# Shaping a nanobody around a helical phenylalanine

Let us begin with one phenylalanine. It sat on a helix of our target, Binding partner of ACD11 1 from flowering plants (Mesangiospermae), and all three binding loops of the starting nanobody reached it. Every structure and binding outcome described here was computed, not measured.

The target sequence: MSVTTVKVSNVSLSAPEQHVEGYFSFSGEIEYVEMRSGDESSKIAYVTFKDSQGADNALLLSDAKIDGQSVVIAAATDYQLPPAASDPQESAGGSRSALQKVFSKRLQRKQEILA

The starting nanobody: QVQLVESGGGLVQAGGSLTLSCVASGRTDSLNIMGWFRQAPGKEREFVAAILLSAPITNYADSVKGRFTISRDDAKNTVYLQMNSLKPEETAVYYCAAKESDYWRPSEDSFDYWGQGTQVTVSS

The two are predicted to dock like this:
């Protein structure tokens, strides 16, 4: 069972996505980062690596801190990567709206290939 | 205060091997990452390899994967770069670098401490 995504809990509300990405870039090449609400004082990040080696490396990190706040890293066995994010396309993105457009284009390209 | 001292540079023929060493001294218990950069004449300093000091994790530039191996000896506060199958294009000054921050980018402005560099010359 090869896991490519890790769930990062207790992320500071003030930590931008870029700091999460920067922290985990050492572990491996990152395919996608999704930020979600956590509890009232924290948020959650799902970090998807290009391969399972990145996720395996991330799970070896001990005492992880992002912006000085301790985080918990676990395998994301219940995470489902949006179909567009798993199949790189020629589309561009920079905002959450742009990310949704990228996901749609990746799905469309996959369907074209299957024809 | 952290001091980094590189050694092991020199002249080697293409296809040959060389091992670089970097000894860290001073307040080394605050370091999280050590690594190597290189700078060829007229070019920007570029990332080569890095090793995390708290876990068995390494990171390599694509151009050296499979040929270079970074390792460490914690008892000696030393990091090594084993360079195999060297190419003339890899002639450069190689710099040891270290950082305390838990934030990572493979760029020189991400690192806090630097050695003075050691010359590696790969002859054809």
């Amino acid at each position: 069972m090869s896991v490519t995504t890790v769930k990062v809990s207790n992320v500071s509300l003030s930590a931008p996505e870029q700091h999460v990405e920067g922290y985990f870039s050492f572990s491996g090449e990152i395919e996608y980062v999704e930020m979600r609400s956590g509890d009232e004082s924290s948020k959650i990040a799902y970090v998807t690596f290009k391969d399972s080696q990145g996720a395996d490396n991330a799970l070896l990190l001990s005492d992880a801190k992002i912006d000085g706040q301790s985080v918990v890293i676990a395998a994301a066995t219940d995470y489902q990567l949006p179909p567009a994010a798993s199949d790189p396309q020629e589309s561009a993105g920079g905002s959450r709206s742009a990310l949704q457009k990228v996901f749609s284009k990746r799905l469309q390209r996959k369907q074209e290939i299957l024809a | 205060q952290v001091q980094l001292v590189e050694s092991g540079g020199g002249l080697v023929q293409a296809g040959g091997s060389l091992t670089l060493s970097c000894v860290a001294s001073g307040r080394t218990d605050s370091l999280n990452i050590m690594g190597w950069f290189r700078q060829a004449p007229g070019k920007e300093r570029e990332f080569v390899a890095a090793i995390l000091l708290s876990a068995p994790i390494t990171n390599y530039a694509d151009s050296v994967k499979g040929r270079f191996t970074i390792s460490r000896d914690d008892a000696k506060n030393t990091v090594y770069l084993q360079m195999n199958s060297l190419k003339p294009e890899e002639t450069a000054v190689y710099y040891c670098a270290a950082k305390e921050s838990d934030y990572w980018r493979p760029s020189e402005d991400s690192f806090d401490y630097w050695g003075q560099g050691t010359q590696v010359t790969v002859s054809s």

That phenylalanine was target F26, with residues numbered sequentially along each chain rather than by an antibody scheme. Around it gathered the binder's I33 from CDR1, A50, L52, I57 and N59 from CDR2, and W104 from CDR3. On one side, CDR2 also reached target N57, L60 and L61; on the other, CDR3 met target G22 and Y23.

Each trial edited the best nanobody so far, which we will call the parent sequence, and was compared with it.

## Trial 1: I33M and D102E

Binder I33 rested against target F26, and binder D102 against target Y23. With both edits, predicted affinity increased, and the variant became the parent sequence. M33 and E102 kept the same partners while the nanobody shifted its seating. Longer, more flexible side chains may have fitted those rings better, though neither edit was tested alone.

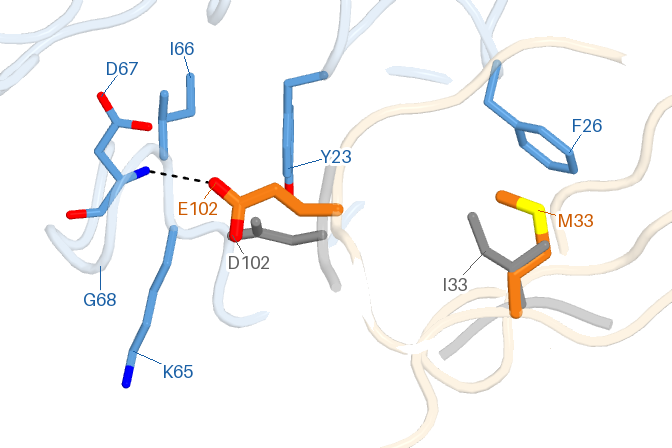
D102E and I33M are shown near target Y23, F26 and D67, with old side chains gray, new ones orange and target residues blue. Throughout, dashed lines are the polar contacts of just the one model drawn; a bond that most other predictions lack is treated as absent in the text.

## Trial 2: M33F and L52M

Binder M33 and L52 both touched target F26. This pair of edits was predicted to boost binding and was carried forward. The pose moved again, with F33 against F26 and M52 reaching both F26 and target L61. Ring-to-ring packing, the wider hydrophobic contact, or both could have helped.

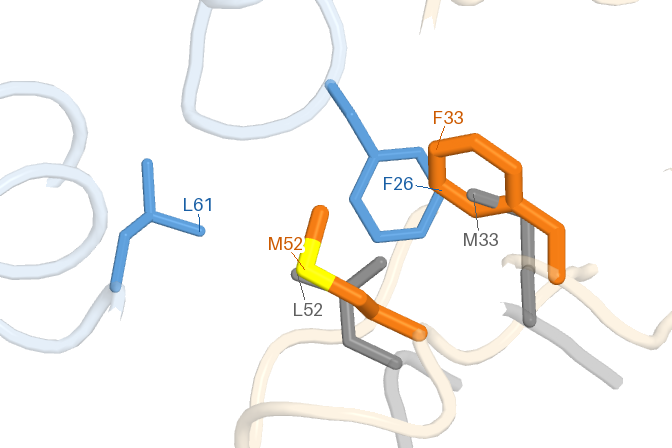
L52M and M33F appear beside target F26 and L61.

## Trial 3: F33M and I57K

Binder F33 met target F26, while binder I57 nestled among target F26, N57, L60 and L61. Predicted affinity was far lower, so the parent sequence stood. The variant could not be placed reliably on the target. Since methionine had served at position 33 earlier, the likelier cause was lysine's charge entering a largely hydrophobic patch.

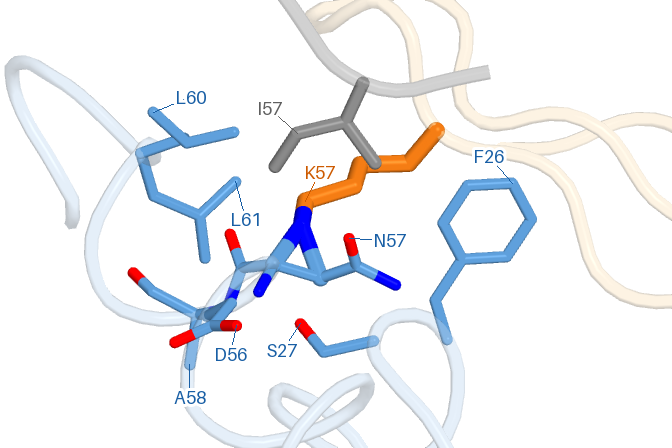
I57K is shown among target F26, N57, L60 and L61.

## Trial 4: I51F and Y103N

Binder I51 only grazed target F26. Binder Y103 lay across target H19, G22 and Y23 and hydrogen-bonded to the side chain and backbone of target D67. Predicted affinity decreased sharply, and both edits were dropped. F51 remained peripheral, N103 merely brushed Y23 and D67, and binder E102 lost its contact with Y23. Asparagine was probably too small to cover the ring's footprint, although F51 may have contributed.

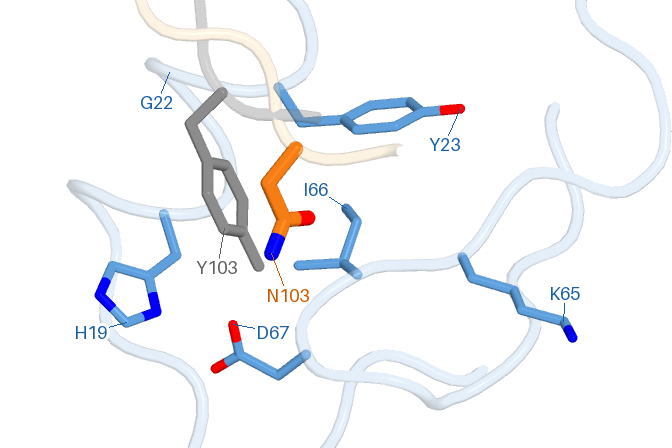
Y103N appears with target H19, G22, Y23 and D67.

## Trial 5: F33K and P56R

Binder F33 leaned on target F26, and binder P56 on target L60. The edits were predicted to impair binding severely and were discarded. No dependable bound arrangement emerged. Both put positive charge against hydrophobic side chains, a plausible mismatch, and losing proline may also have loosened CDR2.

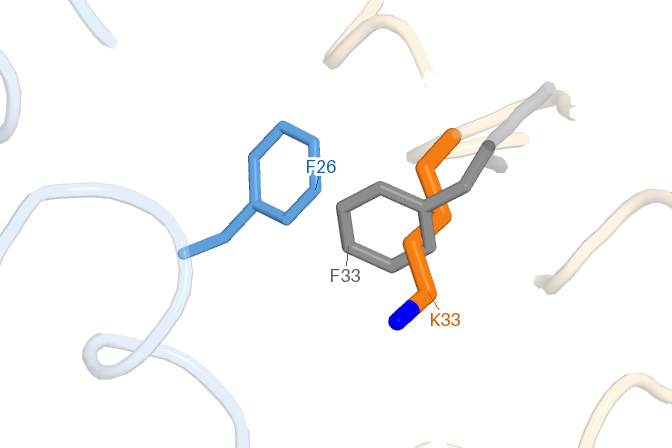
F33K is shown beside target F26.

## Trial 6: F33L and W104V

Binder F33 and W104 both contacted target F26. W104 also made a backbone-to-backbone hydrogen bond with target G22 and a backbone hydrogen bond to target S25. Predicted affinity was much lower, leaving the parent sequence in place. The variant's position was uncertain, but two smaller aliphatic side chains probably left F26 poorly enclosed.

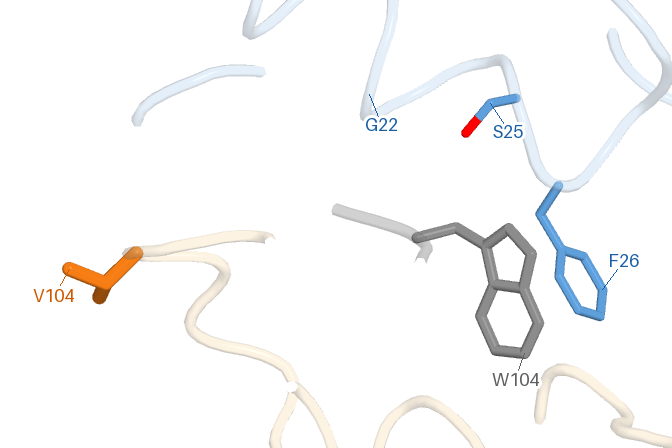
W104V is laid onto the parent sequence's pose near target G22, S25 and F26.

## Trial 7: N59I and E102Y

Binder N59 touched target F26 and hydrogen-bonded to its backbone. Binder E102 lay against target Y23, near the like charge of target D67. This combination was predicted to diminish binding greatly and was set aside. It gave no trustworthy complex. Isoleucine's side chain could not supply the hydrogen bond, and tyrosine's bulk may have outweighed any relief from repulsion.

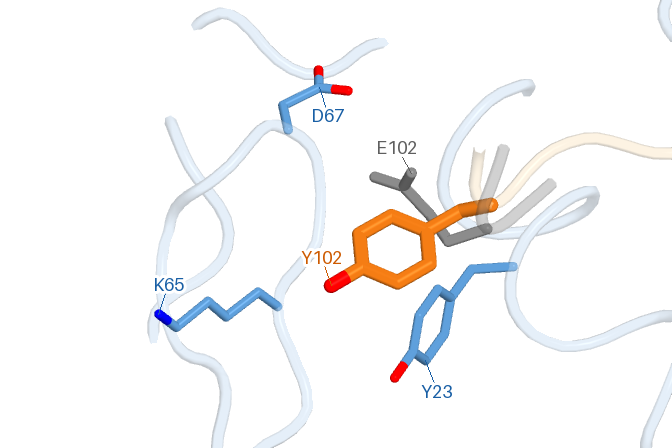
E102Y is overlaid on the parent sequence's pose beside target Y23, K65 and D67.

## Trial 8: T58L and R105V

Binder T58 skimmed target F26, and binder R105 rested on target I113. Predicted affinity decreased, so neither edit stayed. L58 still made only a glancing contact, while V105 had no consistent partner. Valine may have been too short to reach the target's C-terminal stretch.

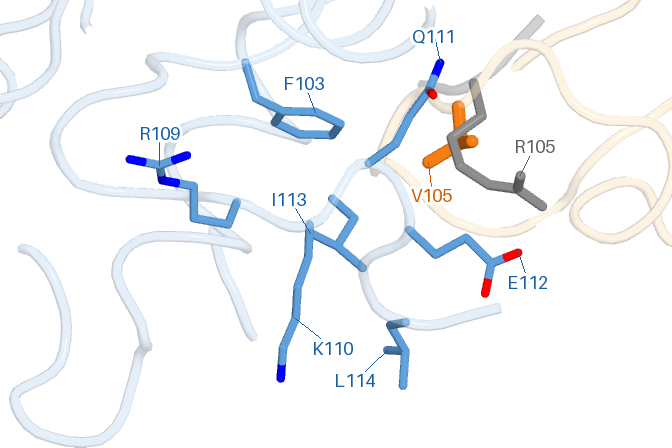
R105V is shown with target residues including R109, K110, I113 and L114.

## Trial 9: N59G and Y103R

Recall that binder N59 bonded to the backbone of target F26, while binder Y103 covered target H19, G22 and Y23 and bonded to D67. Predicted affinity decreased steeply, and the parent sequence was retained. No clear binding mode was found. Glycine removed a hydrogen-bonding side chain and arginine replaced a ring with a flexible charged group; either could have been responsible.

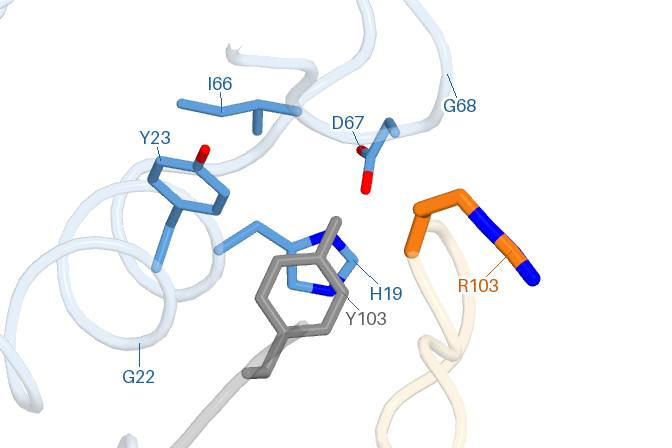
Y103R is laid onto the parent sequence's pose near target H19, G22, Y23 and D67.

## Trial 10: Y103R and R105P

Binder Y103 held those same contacts, and binder R105 touched target I113. Together the edits were predicted to impair binding heavily, and neither was kept. The variant's placement was unresolved. Both variants carrying R103 had now fared poorly, casting suspicion on the lost ring, though proline could also have distorted CDR3.

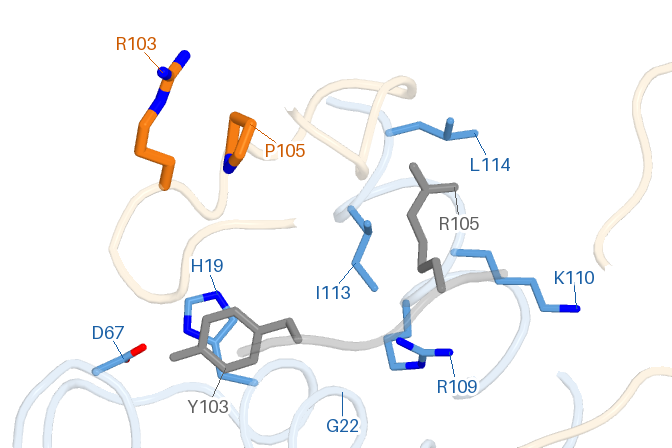
Y103R and R105P are superimposed on the parent sequence's pose near target H19, G22, D67 and I113.

## Trial 11: F33K and R105S

Binder F33 sat against target F26, and binder R105 against target I113. Predicted affinity was far lower, and the edits were rejected. As in the earlier F33K variant, no reliable pose emerged. That suggested charge was unwelcome beside F26, although serine's short reach may have added to the loss.

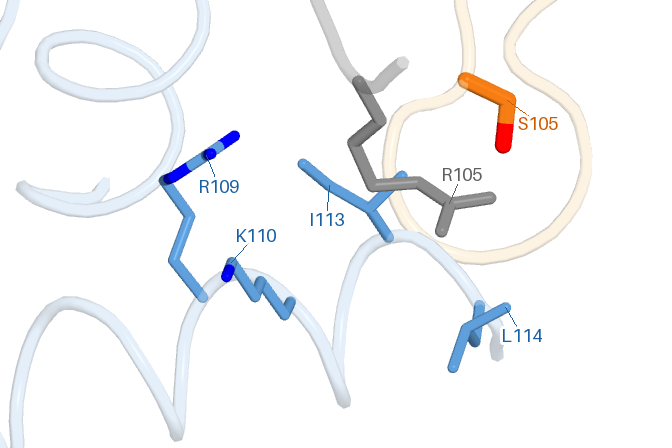
R105S is overlaid on the parent sequence's pose beside target R109, K110, I113 and L114.

## Trial 12: Y103F and R105K

Binder Y103 spanned target H19, G22 and Y23 and hydrogen-bonded to target D67, while binder R105 met target I113. Predicted affinity was higher, and both edits entered the parent sequence. F103 kept the helix contacts without the bonds to D67, and K105 touched target A115. Notice that those hydrogen bonds were apparently dispensable as long as the ring remained. The gain itself could have come from either edit.

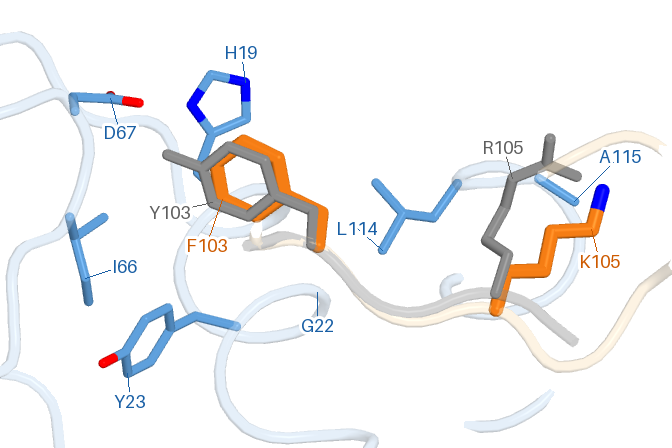
Y103F and R105K appear with target H19, G22, Y23, D67 and A115.

## Trial 13: F33W and I51P

Binder F33 pressed against target F26, which binder I51 scarcely reached. The pair was predicted to diminish binding greatly and went no further. The complex could not be modelled with confidence. Tryptophan may have crowded F26, or proline may have disrupted the backbone leading into CDR2.

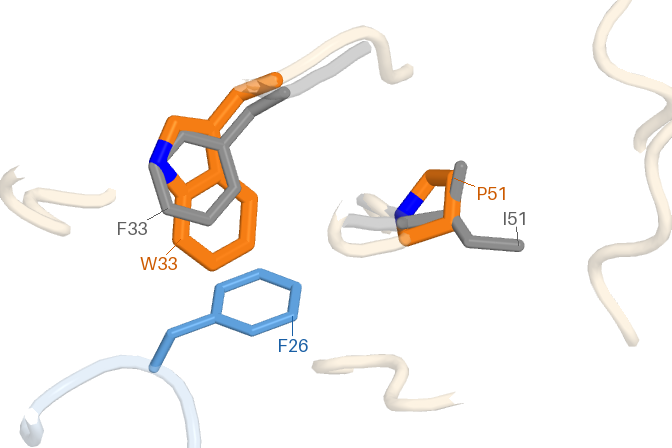
F33W and I51P are laid onto the parent sequence's pose beside target F26.

## Trial 14: N59A and F103P

Binder N59 bonded to the backbone of target F26, and binder F103 covered target H19, G22 and Y23. Predicted affinity decreased drastically, so the parent sequence remained. No convincing pose was found, plausibly because a hydrogen bond and a broad ring contact were removed at once.

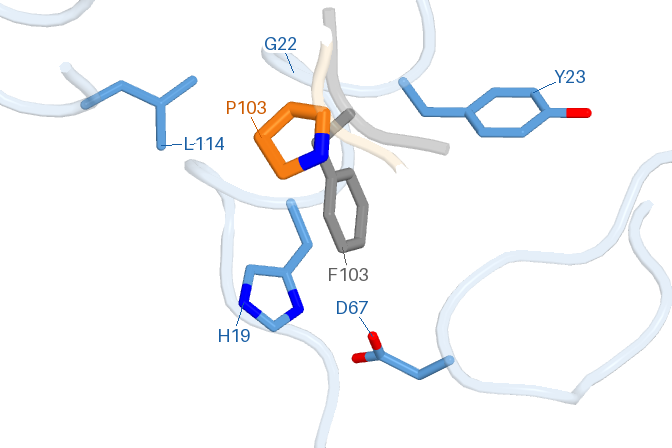
F103P is superimposed on the parent sequence's pose near target H19, G22 and Y23.

## Trial 15: F33Y and N59D

Binder F33 and N59 both touched target F26, with N59 also bonding to its backbone. Predicted affinity was lower, and the edits were left behind. Y33 and D59 still contacted F26, but the hydrogen bond was gone. Aspartate lacks asparagine's amide donor, a likely explanation, though tyrosine's added hydroxyl may also have mattered.

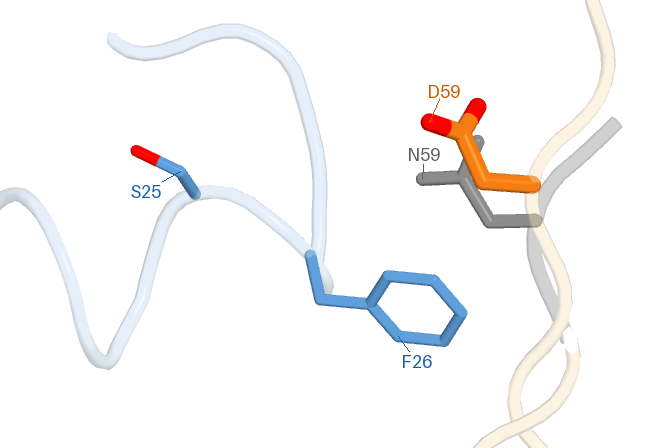
N59D is shown beside target S25 and F26.

## Trial 16: I57V and F103I

Binder I57 contacted target F26, N57, L60 and L61, and binder F103 lay over target H19, G22 and Y23. These edits were predicted to impair binding strongly and were not adopted. V57 lost L61, while I103 kept the ring's partners. The contacts alone hardly explained so large a drop; perhaps both smaller side chains fitted less snugly.

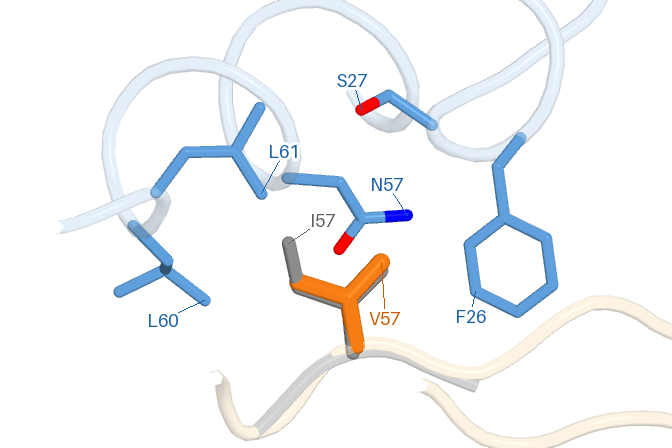
I57V appears among target F26, N57, L60 and L61.

## The resulting nanobody

The best design overall came from trial 12: QVQLVESGGGLVQAGGSLTLSCVASGRTDSLNFMGWFRQAPGKEREFVAAIMLSAPITNYADSVKGRFTISRDDAKNTVYLQMNSLKPEETAVYYCAAKESEFWKPSEDSFDYWGQGTQVTVSS

It carried I33F, L52M, D102E, Y103F and R105K relative to the start. Its predicted affinity was far higher than the starting nanobody's, and its interface was modelled with moderate confidence.

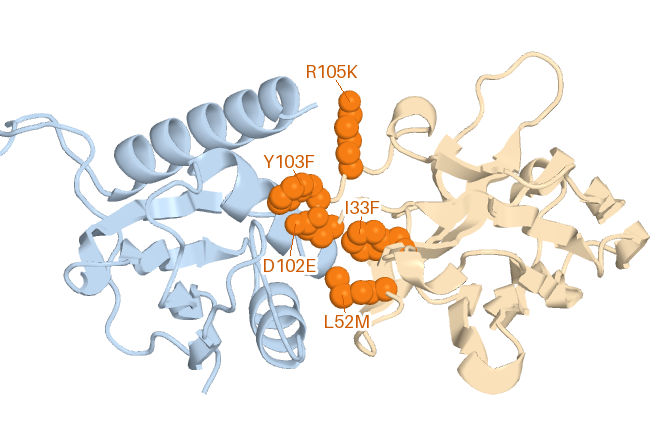
The whole final complex is shown with the target pale blue, the binder pale orange and side chains that differ from the start as orange spheres.

## What this target wanted from a binder

The predictions favored a hydrophobic enclosure for target F26, built from binder F33, A50, M52, I57 and W104, with M52, A55 and I57 also meeting target L61. They favored keeping hydrogen bonds to the target's backbone, from the amide of binder N59 to F26 and from the backbone of binder W104 to G22. Over target H19, G22 and Y23, the preferred designs placed an aromatic ring at binder position 103, with no need for a hydroxyl. Glutamate at binder 102 and a long, basic side chain at 105 completed the edge.

Because edits came in pairs, these individual preferences remained inferences. With that caution, the predictions argued against positive charge at binder 33, 56 or 57, against shrinking the side chains around target F26, against giving up the amide at 59 or the ring at 103, and against new prolines in the binding loops.